How does an antibody grip a surface where arginines and an aspartate on short strands sit beside glycine and proline loops, with helices alongside? That mix of charge, exposed backbone and small nonpolar patches is the problem posed by this target, a putative DNA-binding helix-turn-helix protein from a viral metagenome.

Target sequence: MESKRNNLEINADILRVAQGGALKTHIVYGANLNFEVVKGYLERLIGSGLLRHDPPRYYATEKGVMYLTRFNSLVRCM

Starting antibody Fv: VH: QVQLQESGAEVMKPGASVKISCKATGYTFRDSGMEWVKQRPGHGLEWIGEILLDNGEAYYNEKFKGKATFTADTSSNTAYMQLSSLTSEDSAVYYCARSDAPSAYWGQGTTLTVSS VL: DIELTQSPATLSVTPGDSVSLSCRASQSVELQLHWYQQKSHESPRLLIKYASTLESGIPSRFSGSGSGTDFTLSINSVETEDFGMYFCQQRFRTPFTFGGGTKLEIK

Modelled complex:
């Protein structure tokens, strides 16, 4: 029985894949998403400044890398 | 092992066209794109652009639009770059590189000489 | 286009010396700055990715630092196989651009 990821975990998975720049297809497969769902996450991450889009790639911003670092630190405390 | 094997050196006349190949082995060809890079002596490295191998879309440095054209043949795991209307400014070494972030796998380079 | 300026153009050293190579970007590239080595008649070899992450298989005498516009590649105790050209590349925004290079040569 697998638990669903929350939005914080999904954000971290996307940002991890996108650190060096990632195609949308790489994000879908690397963050274990689907094409229907990924659009909403990309828009929200771009809107909050964690991700930027330079076609064809998405990149974790410095703010996005900071999010990922803090998320990883919290997970280690659990 | 990932390997990128480029076609051999070319000597061409001004105004001609040339097609350089880059054969990939050791990975699933469609999973990565292919980038192309120009190197002239004393001018360093210039990114020409890339082709995405899952959908065939090509992206060009504006400087090379109209000069370079990217294609690929997925049945032979080979990417191609055609250079048109050759001039002496096109004399260089041309590399293919797998479109990783950043590229760790490069072809051996293809030397193009355009005699003036 | 984002310009990368490398300095010095040439660095003459004796094996065992420690050196630093500079790469300056015309605008922030955040951490999307990578370092390559190129020896004579060879293709580029990735050394450092994301400003400071050592590529697998690269000796630990290589290190990178910086973010934004100012970046440094350091070689602690240069070895004879280290002589050659060093290029930085930004992958923050297309077209991806390279610096003009630093030649590391034997004194």
């Amino acid at each position: 029985m697998e638990s669903k990821r929350n939005n914080l975990e999904i954000n971290a998975d996307i940002l991890r894949v996108a650190q060096g720049g990632a195609l949308k297809t790489h994000i879908v497969y690397g963050a274990n998403l689907n094409f229907e769902v990924v659009k909403g996450y990309l828009e929200r991450l771009i809107g909050s400044g964690l991700l930027r889009h330079d076609p064809p790639r998405y990149y974790a911003t410095e703010k996005g890398v900071m999010y990922l670092t803090r998320f990883n630190s919290l997970v280690r405390c659990m | 092992q990932v390997q990128l094997q480029e076609s051999g050196a070319e000597v061409m006349k001004p105004g001609a066209s040339v097609k350089i190949s880059c054969k990939a082995t050791g990975y699933t060809f469609r999973d990565s794109g292919m980038e192309w890079v120009k190197q002239r002596p004393g001018h360093g490295l210039e990114w020409i652009g890339e082709i995405l191998l899952d959908n065939g879309e090509a992206y060009y440095n504006e400087k090379f639009k109209g000069k370079a054209t990217f294609t690929a043949d997925t049945s032979s795991n080979t990417a191609y770059m055609q250079l048109s209307s050759l001039t002496s400014e096109d004399s260089a070494v041309y590399y293919c590189a797998r479109s990783d972030a950043p590229s760790a796998y490069w072809g051996q380079g293809t030397t193009l000489t355009v005699s003036s | 286009d984002i310009e990368l300026t490398q300095s010095p153009a040439t660095l003459s050293v004796t094996p065992g010396d420690s050196v630093s190579l500079s790469c300056r970007a015309s605008q922030s590239v955040e951490l999307q700055l990578h370092w390559y080595q190129q020896k004579s008649h060879e293709s580029p070899r990735l050394l450092i990715k994301y400003a400071s992450t050592l590529e697998s298989g690269i000796p630990s005498r290589f290190s990178g630092s910086g973010s934004g516009t100012d970046f440094t590649l350091s070689i602690n105790s240069v070895e004879t196989e280290d002589f050659g050209m060093y290029f930085c590349q930004q992958r923050f925004r297309t077209p991806f651009t390279f610096g003009g290079g630093t030649k590391l040569e034997i004194k």

All structures and binding effects here are model predictions, and experiments might show something different. Numbering runs sequentially along each chain, not by an antibody scheme.

At the start, heavy-chain Glu35 and Glu50 form salt bridges with target Arg57, and heavy-chain Leu52 and Tyr59 lie against target Pro56. The light-chain CDR-L3 backbone hydrogen-bonds to target Arg52, Asp54 and Tyr59. Each trial mutates the baseline, the best design so far, and is compared with it.

Trial 1. Is light-chain Phe96→Val better, worse or the same as the baseline for binding?

Prediction: Worse, so it is dropped. In CDR-L3, phenylalanine rests against target Arg57, whereas valine keeps no steady contact, probably because it is too short. Heavy-chain Glu35 also loses its salt bridge to that arginine, and heavy-chain Ala101 leaves target Gly20.

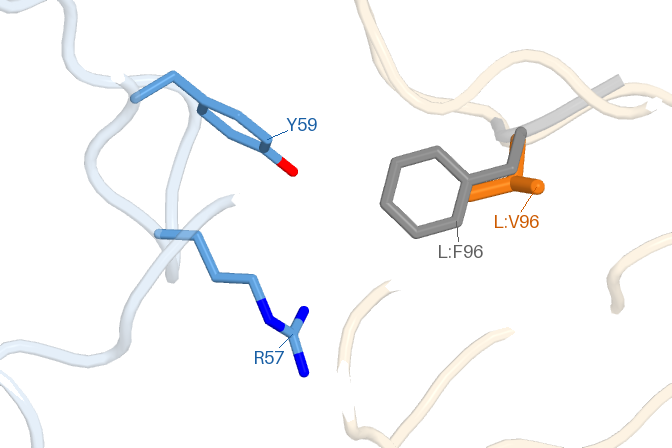
Light-chain Phe96→Val, with the old side chain gray, the new one orange, and target Arg57 and Tyr59 blue. Here and below, any dashes link polar atoms that lie close in one sampled model; a bond that most other predictions lack is treated as absent in the text.

Trial 2. Do heavy-chain Glu50→Asp and Tyr59→Asp together help or harm binding?

Prediction: They harm it greatly, and neither is kept. The original CDR-H2 residues pair with target Arg57 and cover target Pro56, respectively. The variant cannot be placed reliably on the target. A shorter acid, a missing ring or both could be responsible.

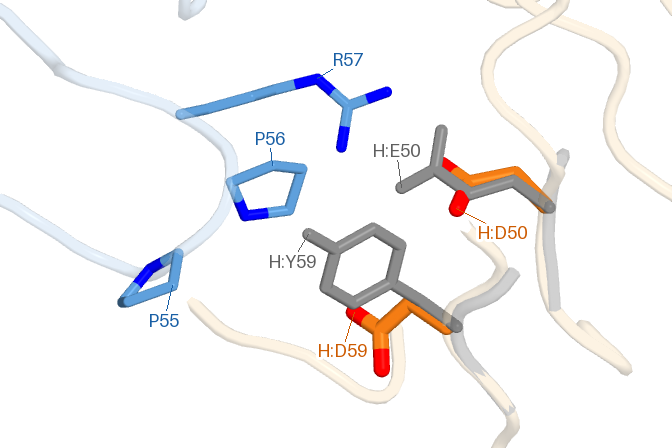
Heavy-chain Glu50→Asp and Tyr59→Asp, overlaid on the baseline pose, with target Pro55, Pro56 and Arg57.

Trial 3. Does heavy-chain Ala101→Lys, with light-chain Phe92→Ser and Thr94→Ser, make a weaker binder?

Prediction: No, a stronger one, and all three enter the baseline. In CDR-H3, alanine's contact with target Gly20 gives way to a hydrogen bond from lysine to the backbone of target Gly21. Light-chain Ser92 keeps the backbone hydrogen bond to target Arg52 and replaces ring packing with further hydrogen bonding, while light-chain Ser94 preserves the backbone bond to target Asp54.

Target Arg52 also gains a salt bridge with light-chain Glu30, though the like charge of light-chain Arg93 comes close. Hydrogen bonds to target His26 and Glu62 disappear, as does the heavy-chain Glu35 salt bridge. No single mutation can be credited for the net gain.

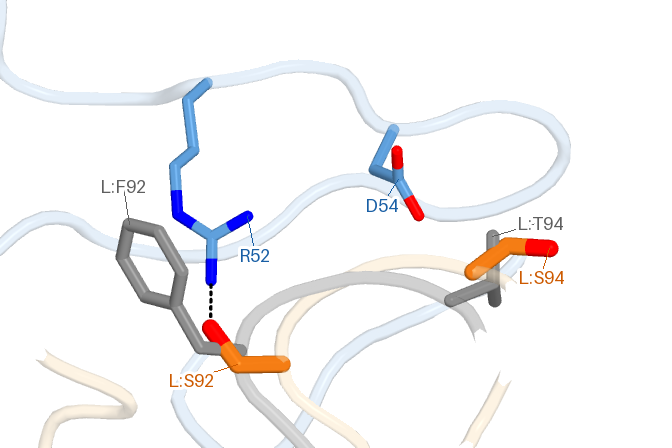
Light-chain Phe92→Ser and Thr94→Ser with target Arg52 and Asp54.

Trial 4. How does light-chain Tyr50→Lys rate as a change to binding?

Prediction: Harmful, most likely, so tyrosine stays. Its ring in CDR-L2 lies against target Gly20, which lysine only grazes. Glycine leaves the backbone exposed, and a flat ring plausibly covers it better than a flexible chain does.

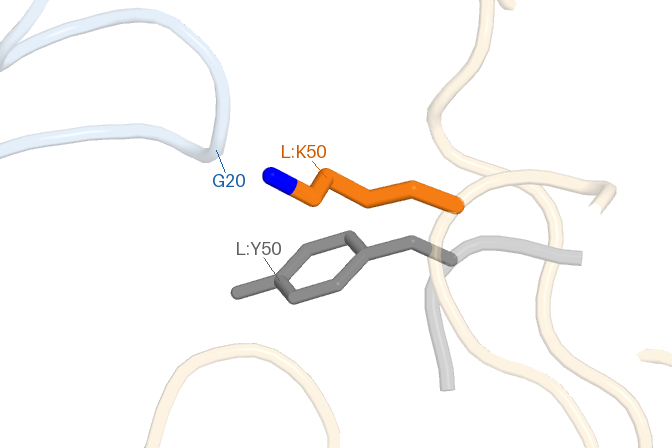
Light-chain Tyr50→Lys with target Gly20.

Trial 5. Does light-chain Ser92→Lys bind better, worse or the same as the baseline?

Prediction: Far worse, and it is discarded. Serine's hydrogen bonds to target Arg52 give way to a positive side chain pressed against that arginine, which suggests repulsion and crowding. Light-chain Glu30, Gln32 and Ser94 also lose contacts with target Arg52, Tyr59 and Asp54, respectively.

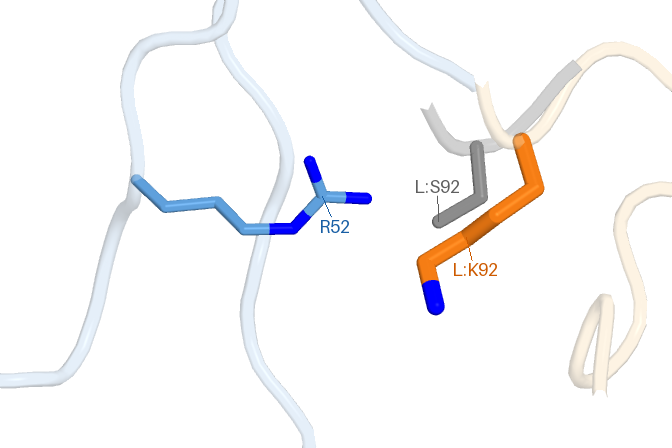
Light-chain Ser92→Lys with target Arg52.

Trial 6. Plainly put, does light-chain Ser92→Asn help or harm binding?

Prediction: It harms it, and the baseline stands. Asparagine makes the same kinds of hydrogen bond to target Arg52 as serine, so the contacts do not explain the loss. Its extra size may fit less comfortably.

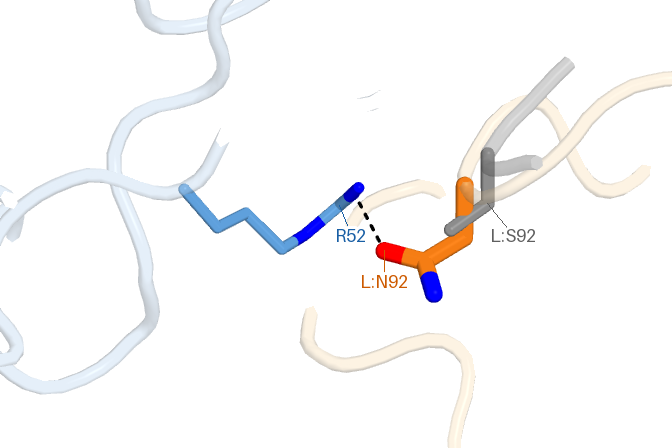
Light-chain Ser92→Asn beside target Arg52.

Trial 7. Do heavy-chain Glu50→Tyr and light-chain Arg93→His weaken binding?

Prediction: Yes, severely, and both are dropped. In the baseline, the glutamate pairs with target Arg57, while the CDR-L3 arginine touches target Asp54 and sits near target Arg52. No dependable bound arrangement emerges for the variant. Removing the acid is a plausible cause, but this pair cannot separate the two effects.

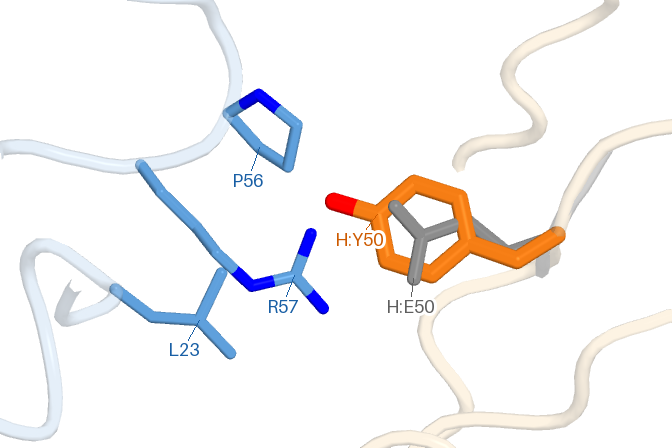
Heavy-chain Glu50→Tyr, overlaid on the baseline pose, with target Leu23, Pro56 and Arg57.

Trial 8. How would you rate heavy-chain Tyr59→Arg and Ser99→Thr, with light-chain Thr94's replacement changed by Ser94→Asn, for binding?

Prediction: Harmful, most likely, so none is kept. Each new residue behaves like the old one: arginine lies against target Pro56, threonine in CDR-H3 brushes target Arg57, and asparagine's backbone bonds to target Asp54. Light-chain Leu31 even gains contact with target Val65. These contacts leave the decline unexplained.

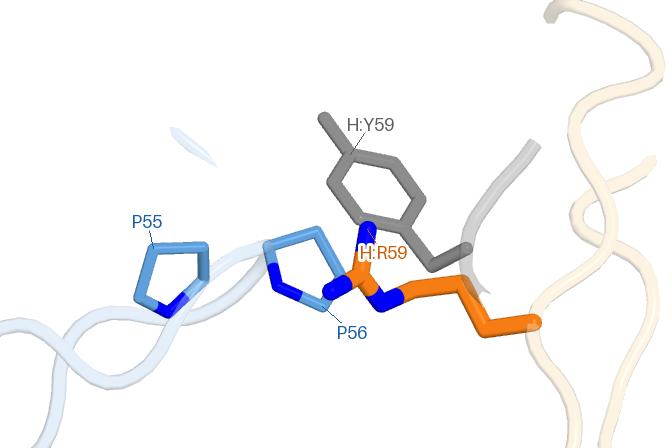
Heavy-chain Tyr59→Arg with target Pro55 and Pro56.

Trial 9. Is light-chain Ser92→Thr better, worse or the same for binding?

Prediction: Worse, so serine remains. Threonine retains the hydrogen bonding to target Arg52, and the contacts show no cause. Since it adds only a methyl group, this CDR-L3 position may have little tolerance for bulk or branching.

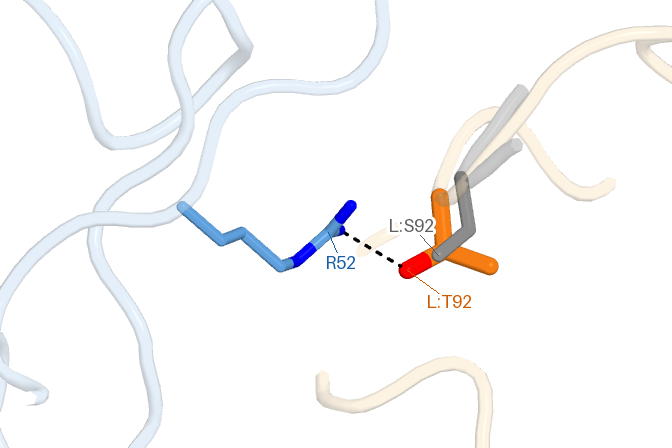
Light-chain Ser92→Thr with target Arg52.

Trial 10. Does heavy-chain Glu50→Met help or harm binding?

Prediction: It harms it greatly and is dropped. Methionine has similar reach but no charge to sustain the salt bridge with target Arg57, and the variant's placement becomes uncertain. This lone mutation points to the importance of the acid in CDR-H2.

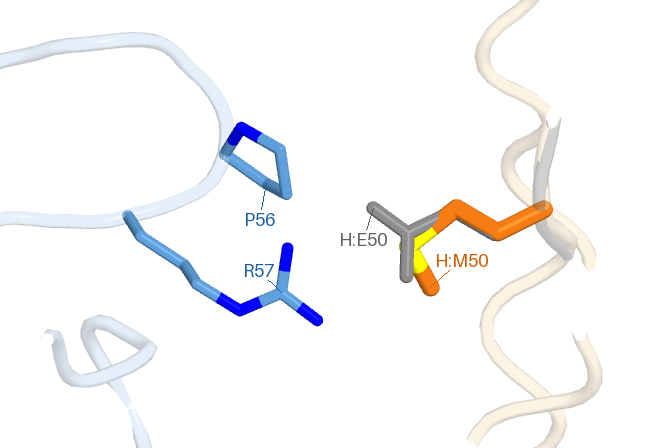
Heavy-chain Glu50→Met, overlaid on the baseline pose, with target Pro56 and Arg57.

Trial 11. Do heavy-chain Tyr59→Phe and light-chain Glu30→Arg make a weaker binder?

Prediction: No, binding is about the same, and the baseline stands. Phenylalanine keeps tyrosine's contact with target Pro56 and adds target Pro55. In CDR-L1, the salt bridge to target Arg52 is exchanged for packing against target Glu62. Light-chain Phe96 also settles against target Arg57. The mutations may each be neutral or may offset one another.

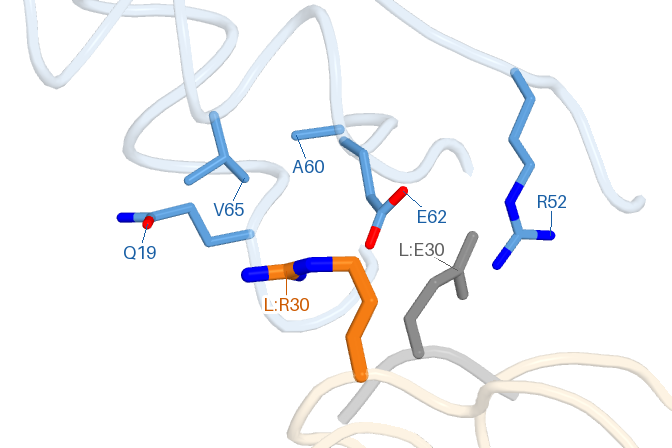
Light-chain Glu30→Arg with target Gln19, Arg52, Ala60, Glu62 and Val65.

Trial 12. How does heavy-chain Lys101→Leu rate for binding?

Prediction: Neutral, most likely, and lysine stays. Its hydrogen bond to the backbone of target Gly21 is traded for leucine's packing against target Gly21 and Arg57. This CDR-H3 position apparently has no strict need for positive charge.

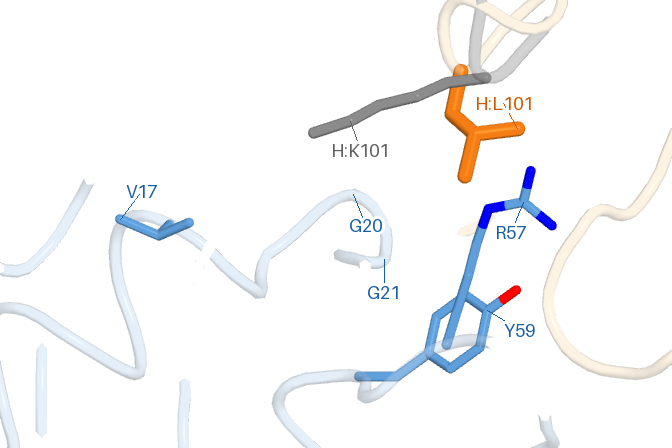
Heavy-chain Lys101→Leu with target Val17, Gly20, Gly21, Arg57 and Tyr59.

Trial 13. With light-chain Ser92→Ile and Phe96→Val, is binding better, worse or the same?

Prediction: Far worse, and neither is carried forward. In the baseline, serine bonds to target Arg52 and phenylalanine lightly touches target Arg57 and Tyr59. The variant yields no trustworthy complex. Earlier trials make both mutations suspect, without showing how much each contributes.

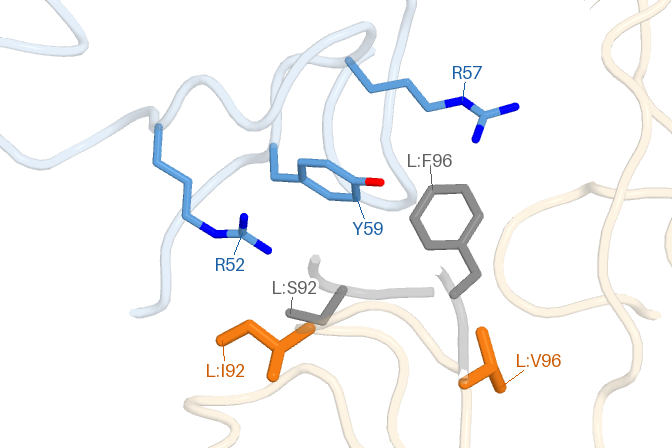
Light-chain Ser92→Ile and Phe96→Val with target Arg52, Arg57 and Tyr59.

Trial 14. Does light-chain Phe96→Leu help or harm binding?

Prediction: It helps and joins the baseline. Phenylalanine grazes target Arg57 and Tyr59, and leucine grazes only the arginine. The gains appear elsewhere: heavy-chain Glu35 recovers its salt bridge to target Arg57, and heavy-chain Glu50 and Asp31 meet target Pro56 and Tyr29, respectively. Leucine may let its neighbours settle while filling space that the shorter valine leaves empty.

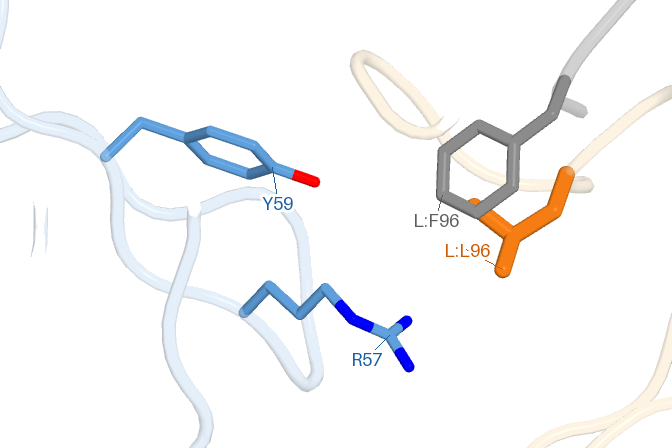
Light-chain Phe96→Leu with target Arg57 and Tyr59.

Trial 15. Do heavy-chain Asp54→Tyr and light-chain Gln32→Asn weaken binding?

Prediction: No, they strengthen it, and both enter the baseline. In CDR-H2, aspartate touches target Thr25, while tyrosine also reaches target Phe35. In CDR-L1, asparagine stays against target Gly20 but gives up glutamine's contact with target Tyr59 and its bond to the backbone of target Gln19. Heavy-chain Lys101 now bonds to that backbone. The aromatic contact may help, though neither mutation is tested alone.

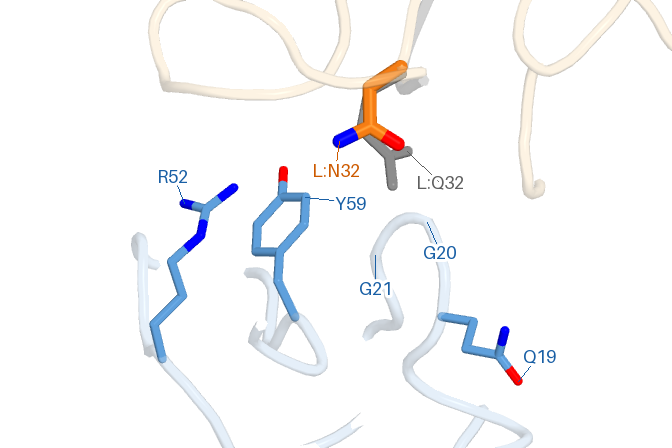
Light-chain Gln32→Asn with target Gln19, Gly20, Gly21, Arg52 and Tyr59.

Trial 16. How do heavy-chain Arg30→Ser and Glu50→Tyr, with light-chain Leu96→Arg, rate for binding?

Prediction: Very harmful, most likely, so all are dropped. The original CDR-H1 arginine only brushes target Thr25, whereas the glutamate pairs with target Arg57 and the leucine sits beside it. No convincing binding mode is found for the variant. Removing an acid and adding a positive charge near target Arg57 is probably unfavorable, though the effects are not separated.

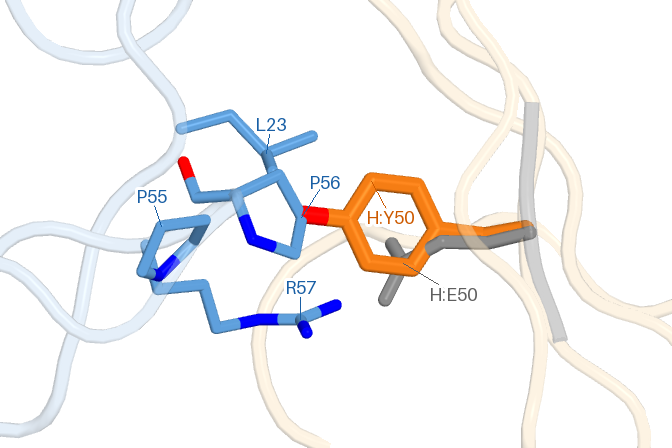
Heavy-chain Glu50→Tyr, overlaid on the baseline pose, with target Leu23, Pro55, Pro56 and Arg57.

Trial 17. Does heavy-chain Tyr54→Lys bind better, worse or the same as the baseline?

Prediction: Worse, so tyrosine is retained. Both residues touch target Thr25 and Phe35, so lost partners are not the explanation. An aromatic ring may suit that phenylalanine better than a flexible, charged chain does.

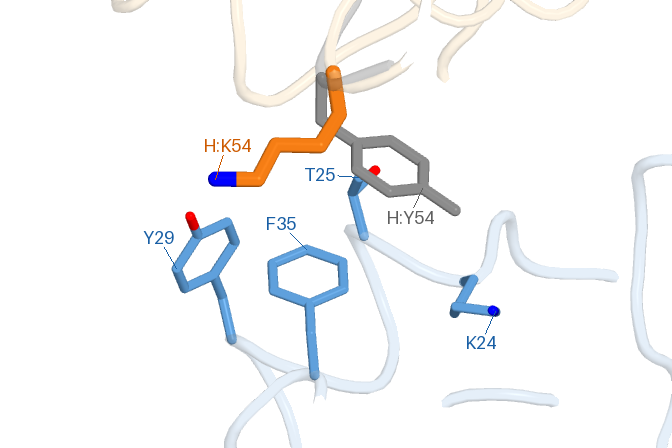
Heavy-chain Tyr54→Lys with target Lys24, Thr25, Tyr29 and Phe35.

Trial 18. Does heavy-chain Tyr59→Asp help or harm binding?

Prediction: It harms it greatly and is discarded. Tyrosine covers target Pro55 and Pro56, and with aspartate the complex is too uncertain to assign contacts. Aromatic rings stack well on proline, which a small acid is unlikely to mimic. This mutation alone could account for trial 2, leaving the separate effect of heavy-chain Glu50→Asp unknown.

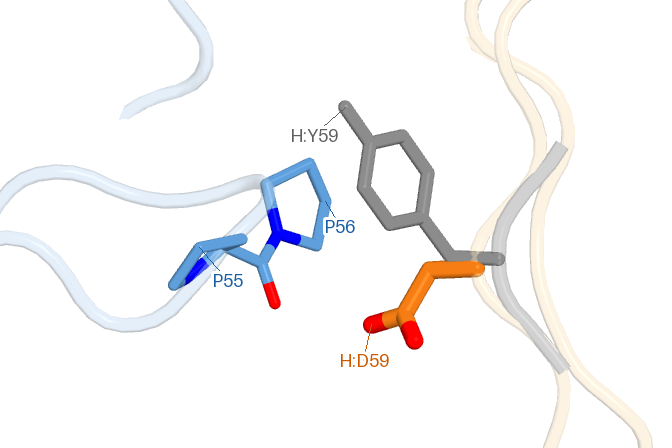
Heavy-chain Tyr59→Asp, overlaid on the baseline pose, with target Pro55 and Pro56.

The best design overall comes from trial 15. It carries heavy-chain Asp54→Tyr and Ala101→Lys, with light-chain Gln32→Asn, Phe92→Ser, Thr94→Ser and Phe96→Leu. It is predicted to bind far better than the starting design, and its interface is modelled with confidence.

Its sequence: VH: QVQLQESGAEVMKPGASVKISCKATGYTFRDSGMEWVKQRPGHGLEWIGEILLYNGEAYYNEKFKGKATFTADTSSNTAYMQLSSLTSEDSAVYYCARSDKPSAYWGQGTTLTVSS VL: DIELTQSPATLSVTPGDSVSLSCRASQSVELNLHWYQQKSHESPRLLIKYASTLESGIPSRFSGSGSGTDFTLSINSVETEDFGMYFCQQRSRSPLTFGGGTKLEIK

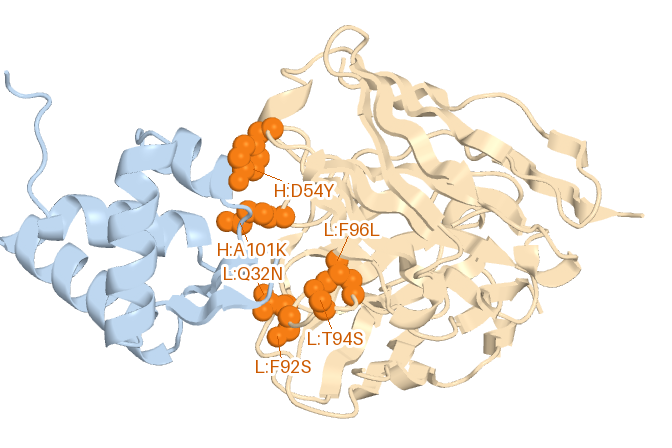
The final complex, with the target pale blue, the binder pale orange and side chains that differ from the start as orange spheres.

For this target, the predictions favor acids facing target Arg57, supplied by heavy-chain Glu50 and Glu35, with leucine nearby at light-chain position 96. At target Arg52 they favor a small hydrogen-bonding residue, light-chain Ser92, in a loop whose backbone also bonds to target Asp54 and Tyr59. Aromatic rings suit the other patches: heavy-chain Tyr59 on target Pro55 and Pro56, heavy-chain Tyr54 on target Thr25 and Phe35, and light-chain Tyr50 on target Gly20. Heavy-chain position 101 is more permissive, accepting lysine or leucine.

The predictions argue against removing the charge of heavy-chain Glu50, exchanging those rings for charged side chains, or shortening light-chain position 96 to valine. They also disfavor enlarging light-chain Ser92, even when its hydrogen bonds survive, and especially when the replacement brings a positive charge up against target Arg52.